Mutations in a nanobody directed at sulfur reduction protein DsrE

The starting design is a nanobody that sits across helices, strands and loops of the bacterial sulfur reduction protein DsrE, using all three CDRs and part of its framework. All structures and binding outcomes here are computed predictions, not measurements.

Target sequence: MEIDKELERKIQSSPLFATESDKSSDITLLISSQSIGSGDEMLGKRLMYSFLYSLTEMPPRIKSIILLNEGVKLAFMGAKTIEPLSVLLDAHVAVFVCEESIHHYGASLKLTVGRAVNMYTITNMIITAQRVITV

Starting nanobody: QVQLQESGGGLVQAGGSLRLSCAASGTTGSITQSGWYRQAPGKEREFVAAITDEGDTDYADSVKGRFTISRDNAKNTVYLQMNSLKPEDTAVYYCAVVIRDYRTLFHRLYWGQGTQVTVSS

Numbering is sequential along each chain and follows no antibody scheme. CDR3 forms backbone hydrogen bonds with target Thr112, Gly114 and Arg115, and its Phe106 rests against a patch that includes target Leu89, Ala94 and Phe96. Binder Gln33, Tyr37 and Phe47 gather around target Met77, while acidic CDR2 residues pair with target Lys110.

1. Binder Asp53, which forms a salt bridge with target Lys110, changes to Trp, and His107, which touches target Leu111, Val113 and Gly114, changes to Ser. The pair leaves predicted binding about unchanged and is not kept. Trp53 finds no steady partner, and Ser107 retains only the backbone hydrogen bond to Gly114, which needs no particular side chain.

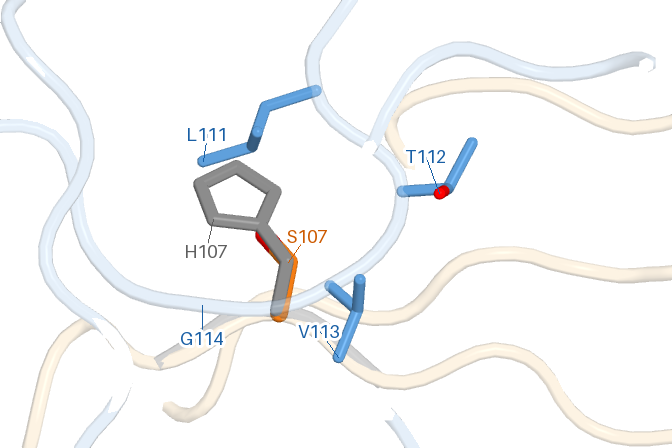
His107 to Ser beside target Leu111 through Gly114, with the old side chain gray, the new one orange and target residues blue. Dashes in these pictures mark polar contacts in a single prediction; the text follows the consensus of the predictions, so the two can differ.

2. Binder Asp56, grazing target Ser108 from CDR2, changes to Phe. On this prediction, binding would be little different, and the incumbent stays. The ring rests on Ser108, but a small polar residue probably offers it little to bury.

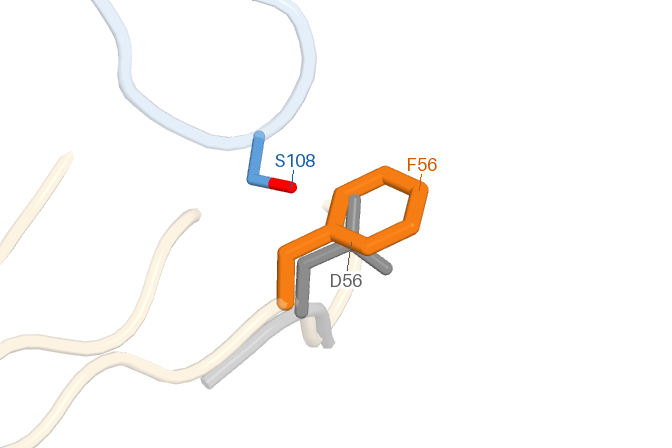
Asp56 to Phe beside target Ser108.

3. Binder Thr104 and Leu105, which meet target Arg115 through a backbone hydrogen bond and packing, respectively, both change to Tyr. When they enter the incumbent, predicted binding declines sharply, and both are dropped. The variant has no reliable placement on the target; two large rings may be hard to accommodate here.

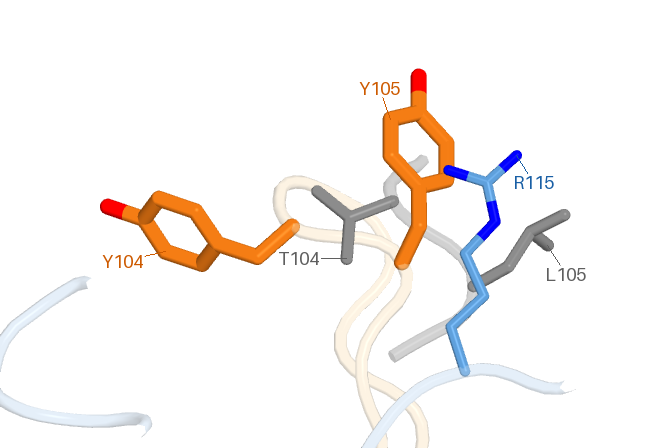
Thr104 to Tyr and Leu105 to Tyr beside target Arg115.

4. Binder Thr104, backbone-bonded to target Arg115, changes to Trp. The mutation weakens predicted binding and is discarded. The hydrogen bond disappears, and Trp104 only brushes target Leu7 and Arg115. A bulky ring may pull the backbone out of position, which would also fit step 3.

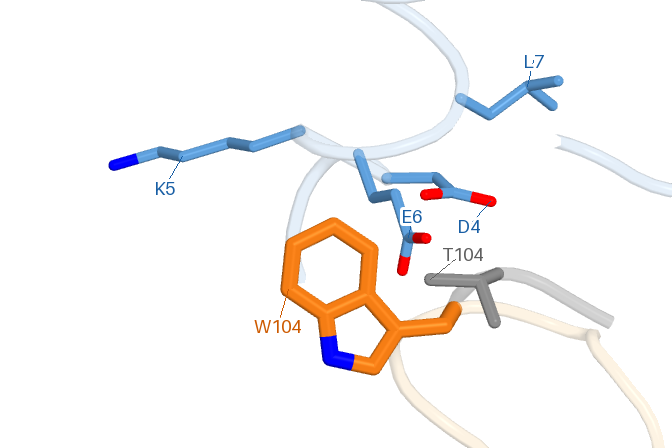
Thr104 to Trp beside target Asp4 through Leu7.

5. Binder Thr52, lying against target Lys110 in CDR2, changes to Asp. Binding is expected to be much the same, so Thr stays. Asp52 makes no lasting contact despite the nearby positive charge, suggesting that the original packing contributes little.

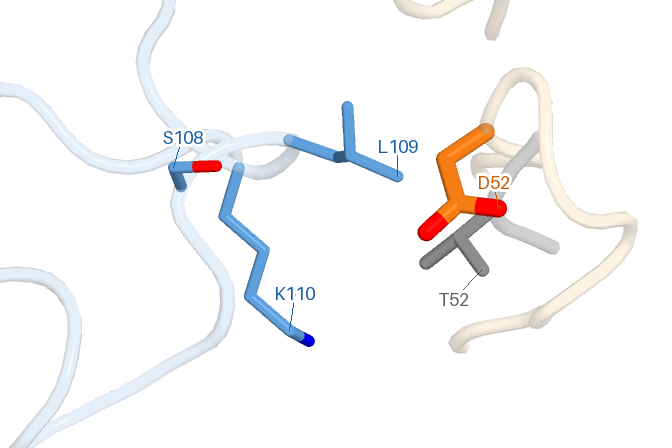
Thr52 to Asp beside target Ser108, Leu109 and Lys110.

6. Binder Leu109 in CDR3, whose backbone pairs with that of target Thr112, changes to Asp. With this mutation, modelled binding declines steeply, and Leu is retained. Asp109 hydrogen-bonds to target Ser86 and touches Thr112, but the backbone pairing is lost, as is the bond from binder Tyr37 to target Gly78. A carboxylate here probably costs more to desolvate than its new bond repays.

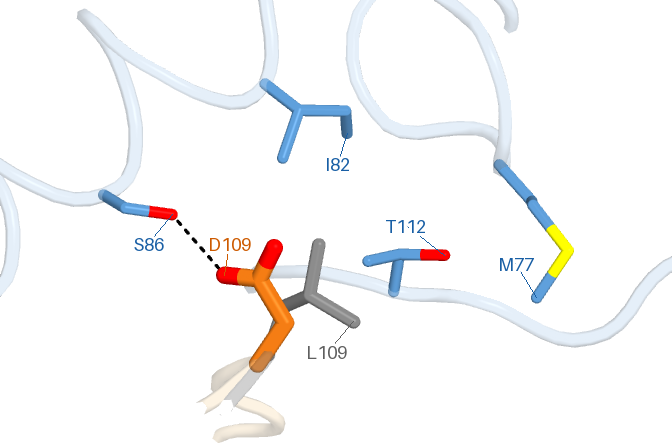
Binder Leu109 to Asp beside target Met77, Ile82, Ser86 and Thr112.

7. Binder Ser30, without a steady contact in CDR1, changes to Arg, and Glu54, salt-bridged to target Lys110, changes to Asp. Together they leave predicted binding essentially unchanged and are not adopted. Arg30 also lacks a partner and Asp54 preserves the bridge, so the interface chemistry hardly alters.

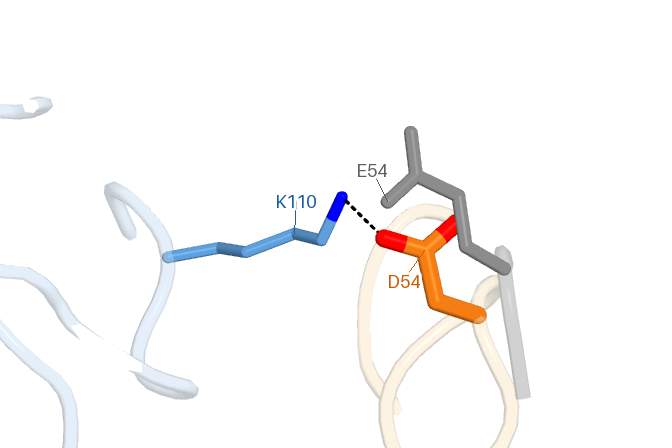
Glu54 to Asp beside target Lys110.

8. Binder Val98 in CDR3, resting on target Thr112, changes to Asn. On this prediction, binding would be far weaker, and Val stays. Asn98 still touches Thr112 and bonds to the backbone of target Leu111, while binder His107 trades a bond to target Gly114 for one to Leu111. The amide may unsettle a site better suited to a compact nonpolar group.

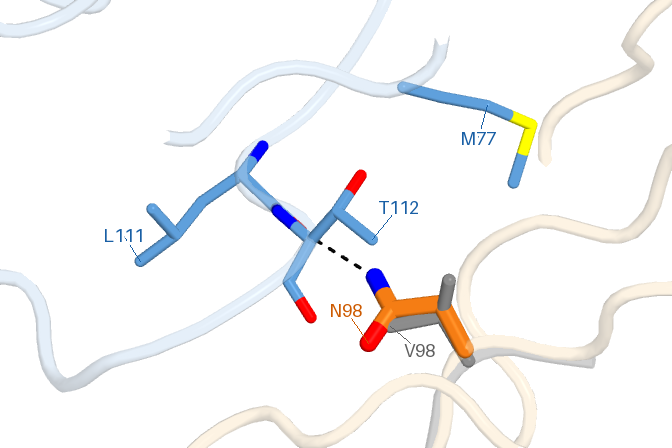
Val98 to Asn beside target Met77, Leu111 and Thr112.

9. Binder Arg108 in CDR3, which touches target Leu89 and forms a salt bridge with Asp90, changes to Tyr. When Tyr is introduced, predicted binding improves, and the variant becomes the incumbent. Tyr108 keeps the Leu89 contact without the bridge, and binder Leu109 gains packing and a backbone hydrogen bond with target Ser86. The ring plausibly covers the leucine better than a flexible charged chain does.

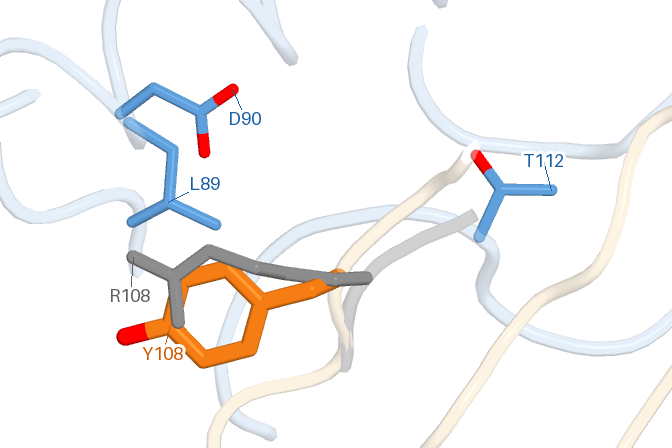
Arg108 to Tyr beside target Leu89, Asp90 and Thr112.

10. Binder Glu54, both packed against and salt-bridged to target Lys110, changes to Asp, this time alone. The mutation leaves computed binding about level and is not kept. The shorter side chain scarcely reaches Lys110, implying that this bridge is dispensable.

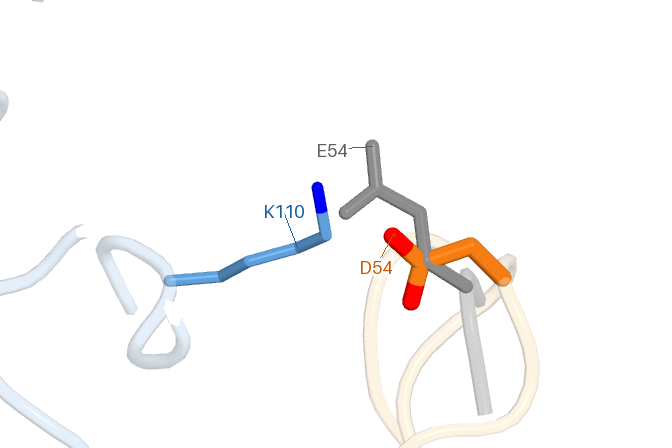
Glu54 to Asp beside target Lys110.

11. Binder Asp53 changes to Ile and Glu54 to Asp; both original residues form salt bridges with target Lys110. The pair is predicted to make binding stronger and is carried forward. Both new residues lie against target Leu109, whose backbone gains a hydrogen bond from binder Gln33. Since Asp54 alone is neutral in step 10, nonpolar packing by Ile53 is the likelier cause, although the two may cooperate.

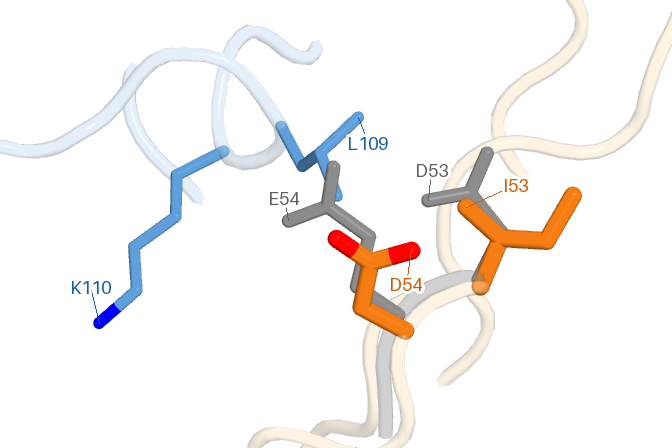
Asp53 to Ile and Glu54 to Asp beside target Leu109 and Lys110.

12. Binder Ala96, just within reach of target Met77 at the base of CDR3, changes to Tyr. When it enters the incumbent, predicted binding falls sharply, so Ala remains. Tyr96 contacts Met77, but binder Gln33 loses its hold on Met77 and its bond to the target Lys110 backbone, and binder Tyr37 loses its bond to target Gly78. The ring appears to crowd out its neighbors.

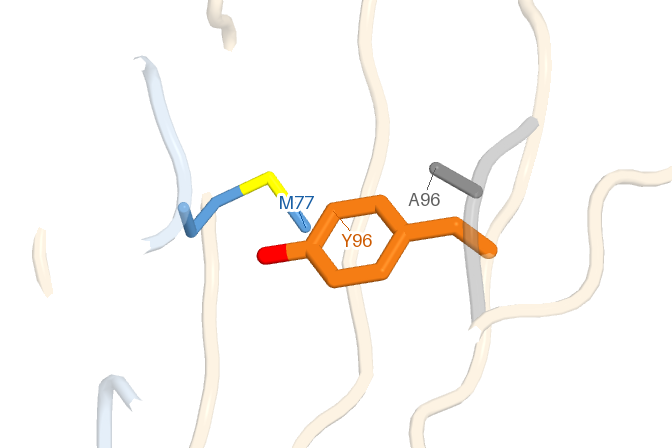
Ala96 to Tyr beside target Met77.

13. Binder Asp58 in CDR2, which has no stable target partner, changes to Tyr. The mutation strengthens predicted binding and joins the incumbent. Tyr58 lies against target Met77 and Lys110; among other shifts, binder Tyr37 leaves Met77 and binder Gln33 gains a hydrogen bond to target Thr112. The ring probably helps by covering the methionine and the lysine's hydrocarbon stem.

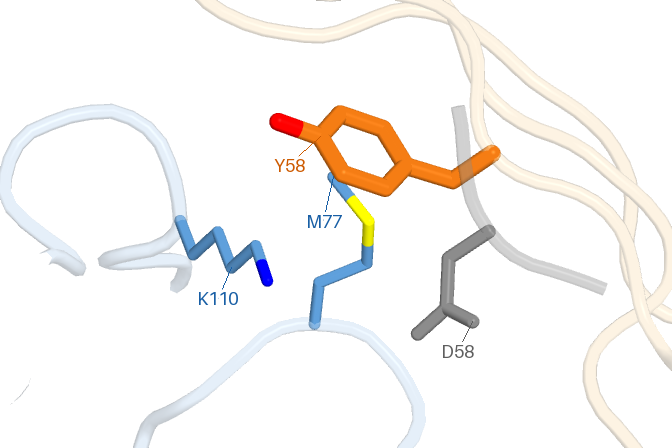
Asp58 to Tyr beside target Met77 and Lys110.

14. Binder Val98, against target Thr112, changes to Leu, and Tyr108, against target Leu89, changes to Asp. On this prediction, binding would be much weaker, and the incumbent stands. No dependable bound arrangement emerges. Crowding at Thr112 or repulsion from target Asp90 could contribute, but the two mutations cannot be separated.

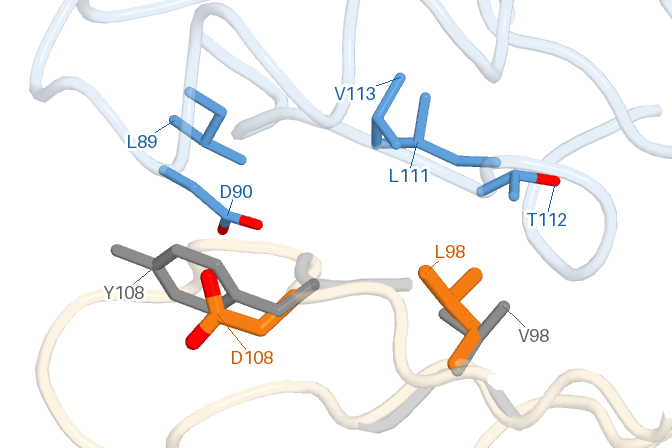
Val98 to Leu and Tyr108 to Asp, overlaid on the earlier pose beside target Leu89, Asp90 and Leu111 through Val113.

15. Binder His107, which touches target Leu111 and Val113 and hydrogen-bonds to Gly114, changes to Ile. With Ile in place, predicted binding holds roughly steady, and His is kept. Ile107 preserves the packing and backbone pairing and adds contact with target Thr112, perhaps offsetting the lost side-chain bond.

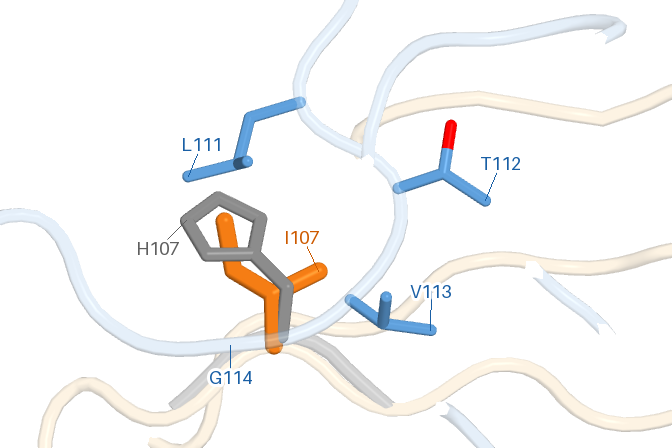
His107 to Ile beside target Leu111 through Gly114.

16. Binder Leu109, now nestled against target Ile82, Ser86 and Thr112, changes to Ile. The mutation greatly weakens predicted binding and is rejected. The complex is too uncertain for contacts to explain the loss, though branching next to the backbone may fit this site poorly.

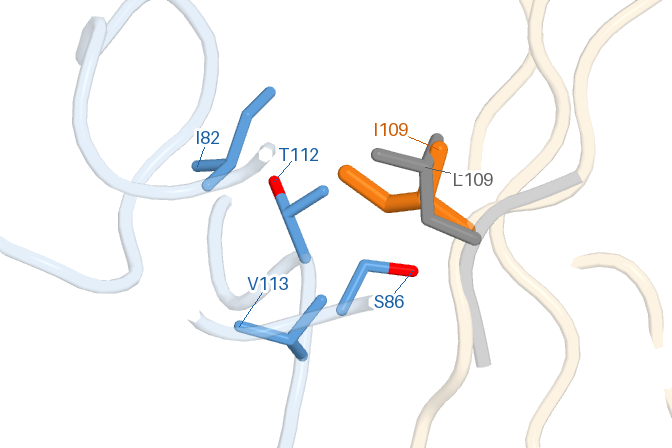
Binder Leu109 to Ile, overlaid on the earlier pose beside target Ile82, Ser86, Thr112 and Val113.

17. Binder Thr52, now touching target Leu109, changes to Ser, and Tyr108, on target Leu89, changes to Asn. Binding is expected to be far weaker, and neither is kept. The nanobody cannot be placed with confidence. Both mutations remove nonpolar surface next to a target leucine, a possible cause that cannot be assigned to either alone.

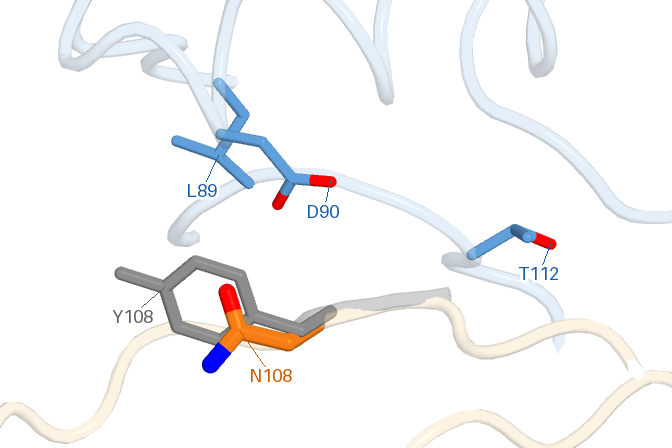
Tyr108 to Asn, overlaid on the earlier pose beside target Leu89, Asp90 and Thr112.

18. Binder His107, still contacting target Leu111, Val113 and Gly114, changes to Val. When Val is introduced, modelled binding stays about level, and the incumbent remains. Val107 makes the same contacts as Ile107, suggesting that backbone pairing matters more here than side-chain identity.

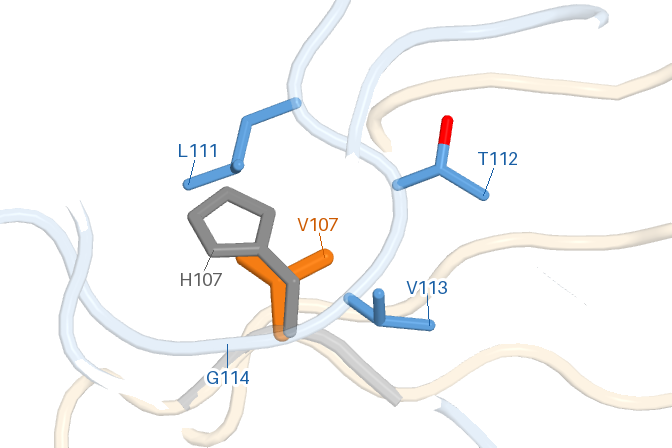
His107 to Val beside target Leu111 through Gly114.

The best design overall comes from step 13 and carries Asp53 to Ile, Glu54 to Asp, Asp58 to Tyr and Arg108 to Tyr. It is predicted to bind far better than the starting design, with a confidently modelled interface.

Final nanobody: QVQLQESGGGLVQAGGSLRLSCAASGTTGSITQSGWYRQAPGKEREFVAAITIDGDTYYADSVKGRFTISRDNAKNTVYLQMNSLKPEDTAVYYCAVVIRDYRTLFHYLYWGQGTQVTVSS

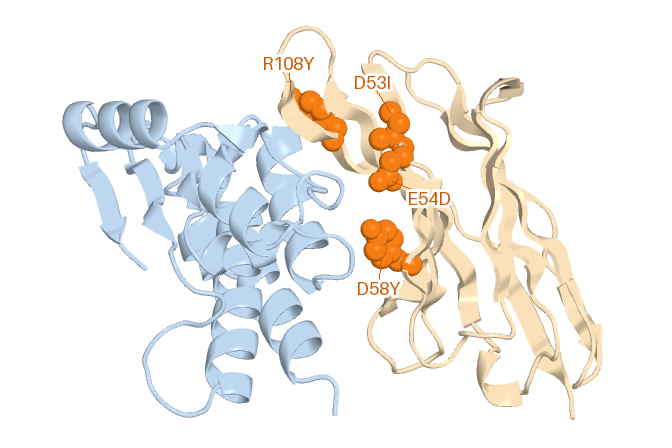
The final complex, with the target pale blue, the binder pale orange and side chains that differ from the start as orange spheres.

The predictions favor a binder whose CDR3 keeps its backbone bonds to target Gly114 and Arg115 while nonpolar side chains cover the surrounding surface. Around target Leu89, that means aromatic rings: binder Phe106, which is never varied, and Tyr108. In CDR2, they favor Tyr58 over target Met77 and Lys110, and Ile53 together with Asp54 against target Leu109. Binder position 96 is best left small, 98 as Val and 109 as Leu, with the hydrogen bonds from binder Gln33 and Tyr37 to the target backbone intact. Binder position 107 accepts His, Ile or Val, and the salt bridges to target Asp90 and Lys110 can be traded for packing. The predictions disfavor large rings at binder positions 96 and 104, Asn at 98, and Asp or even Ile at 109. Small polar residues at binder position 108 are also suspect, though they appear only in paired mutations.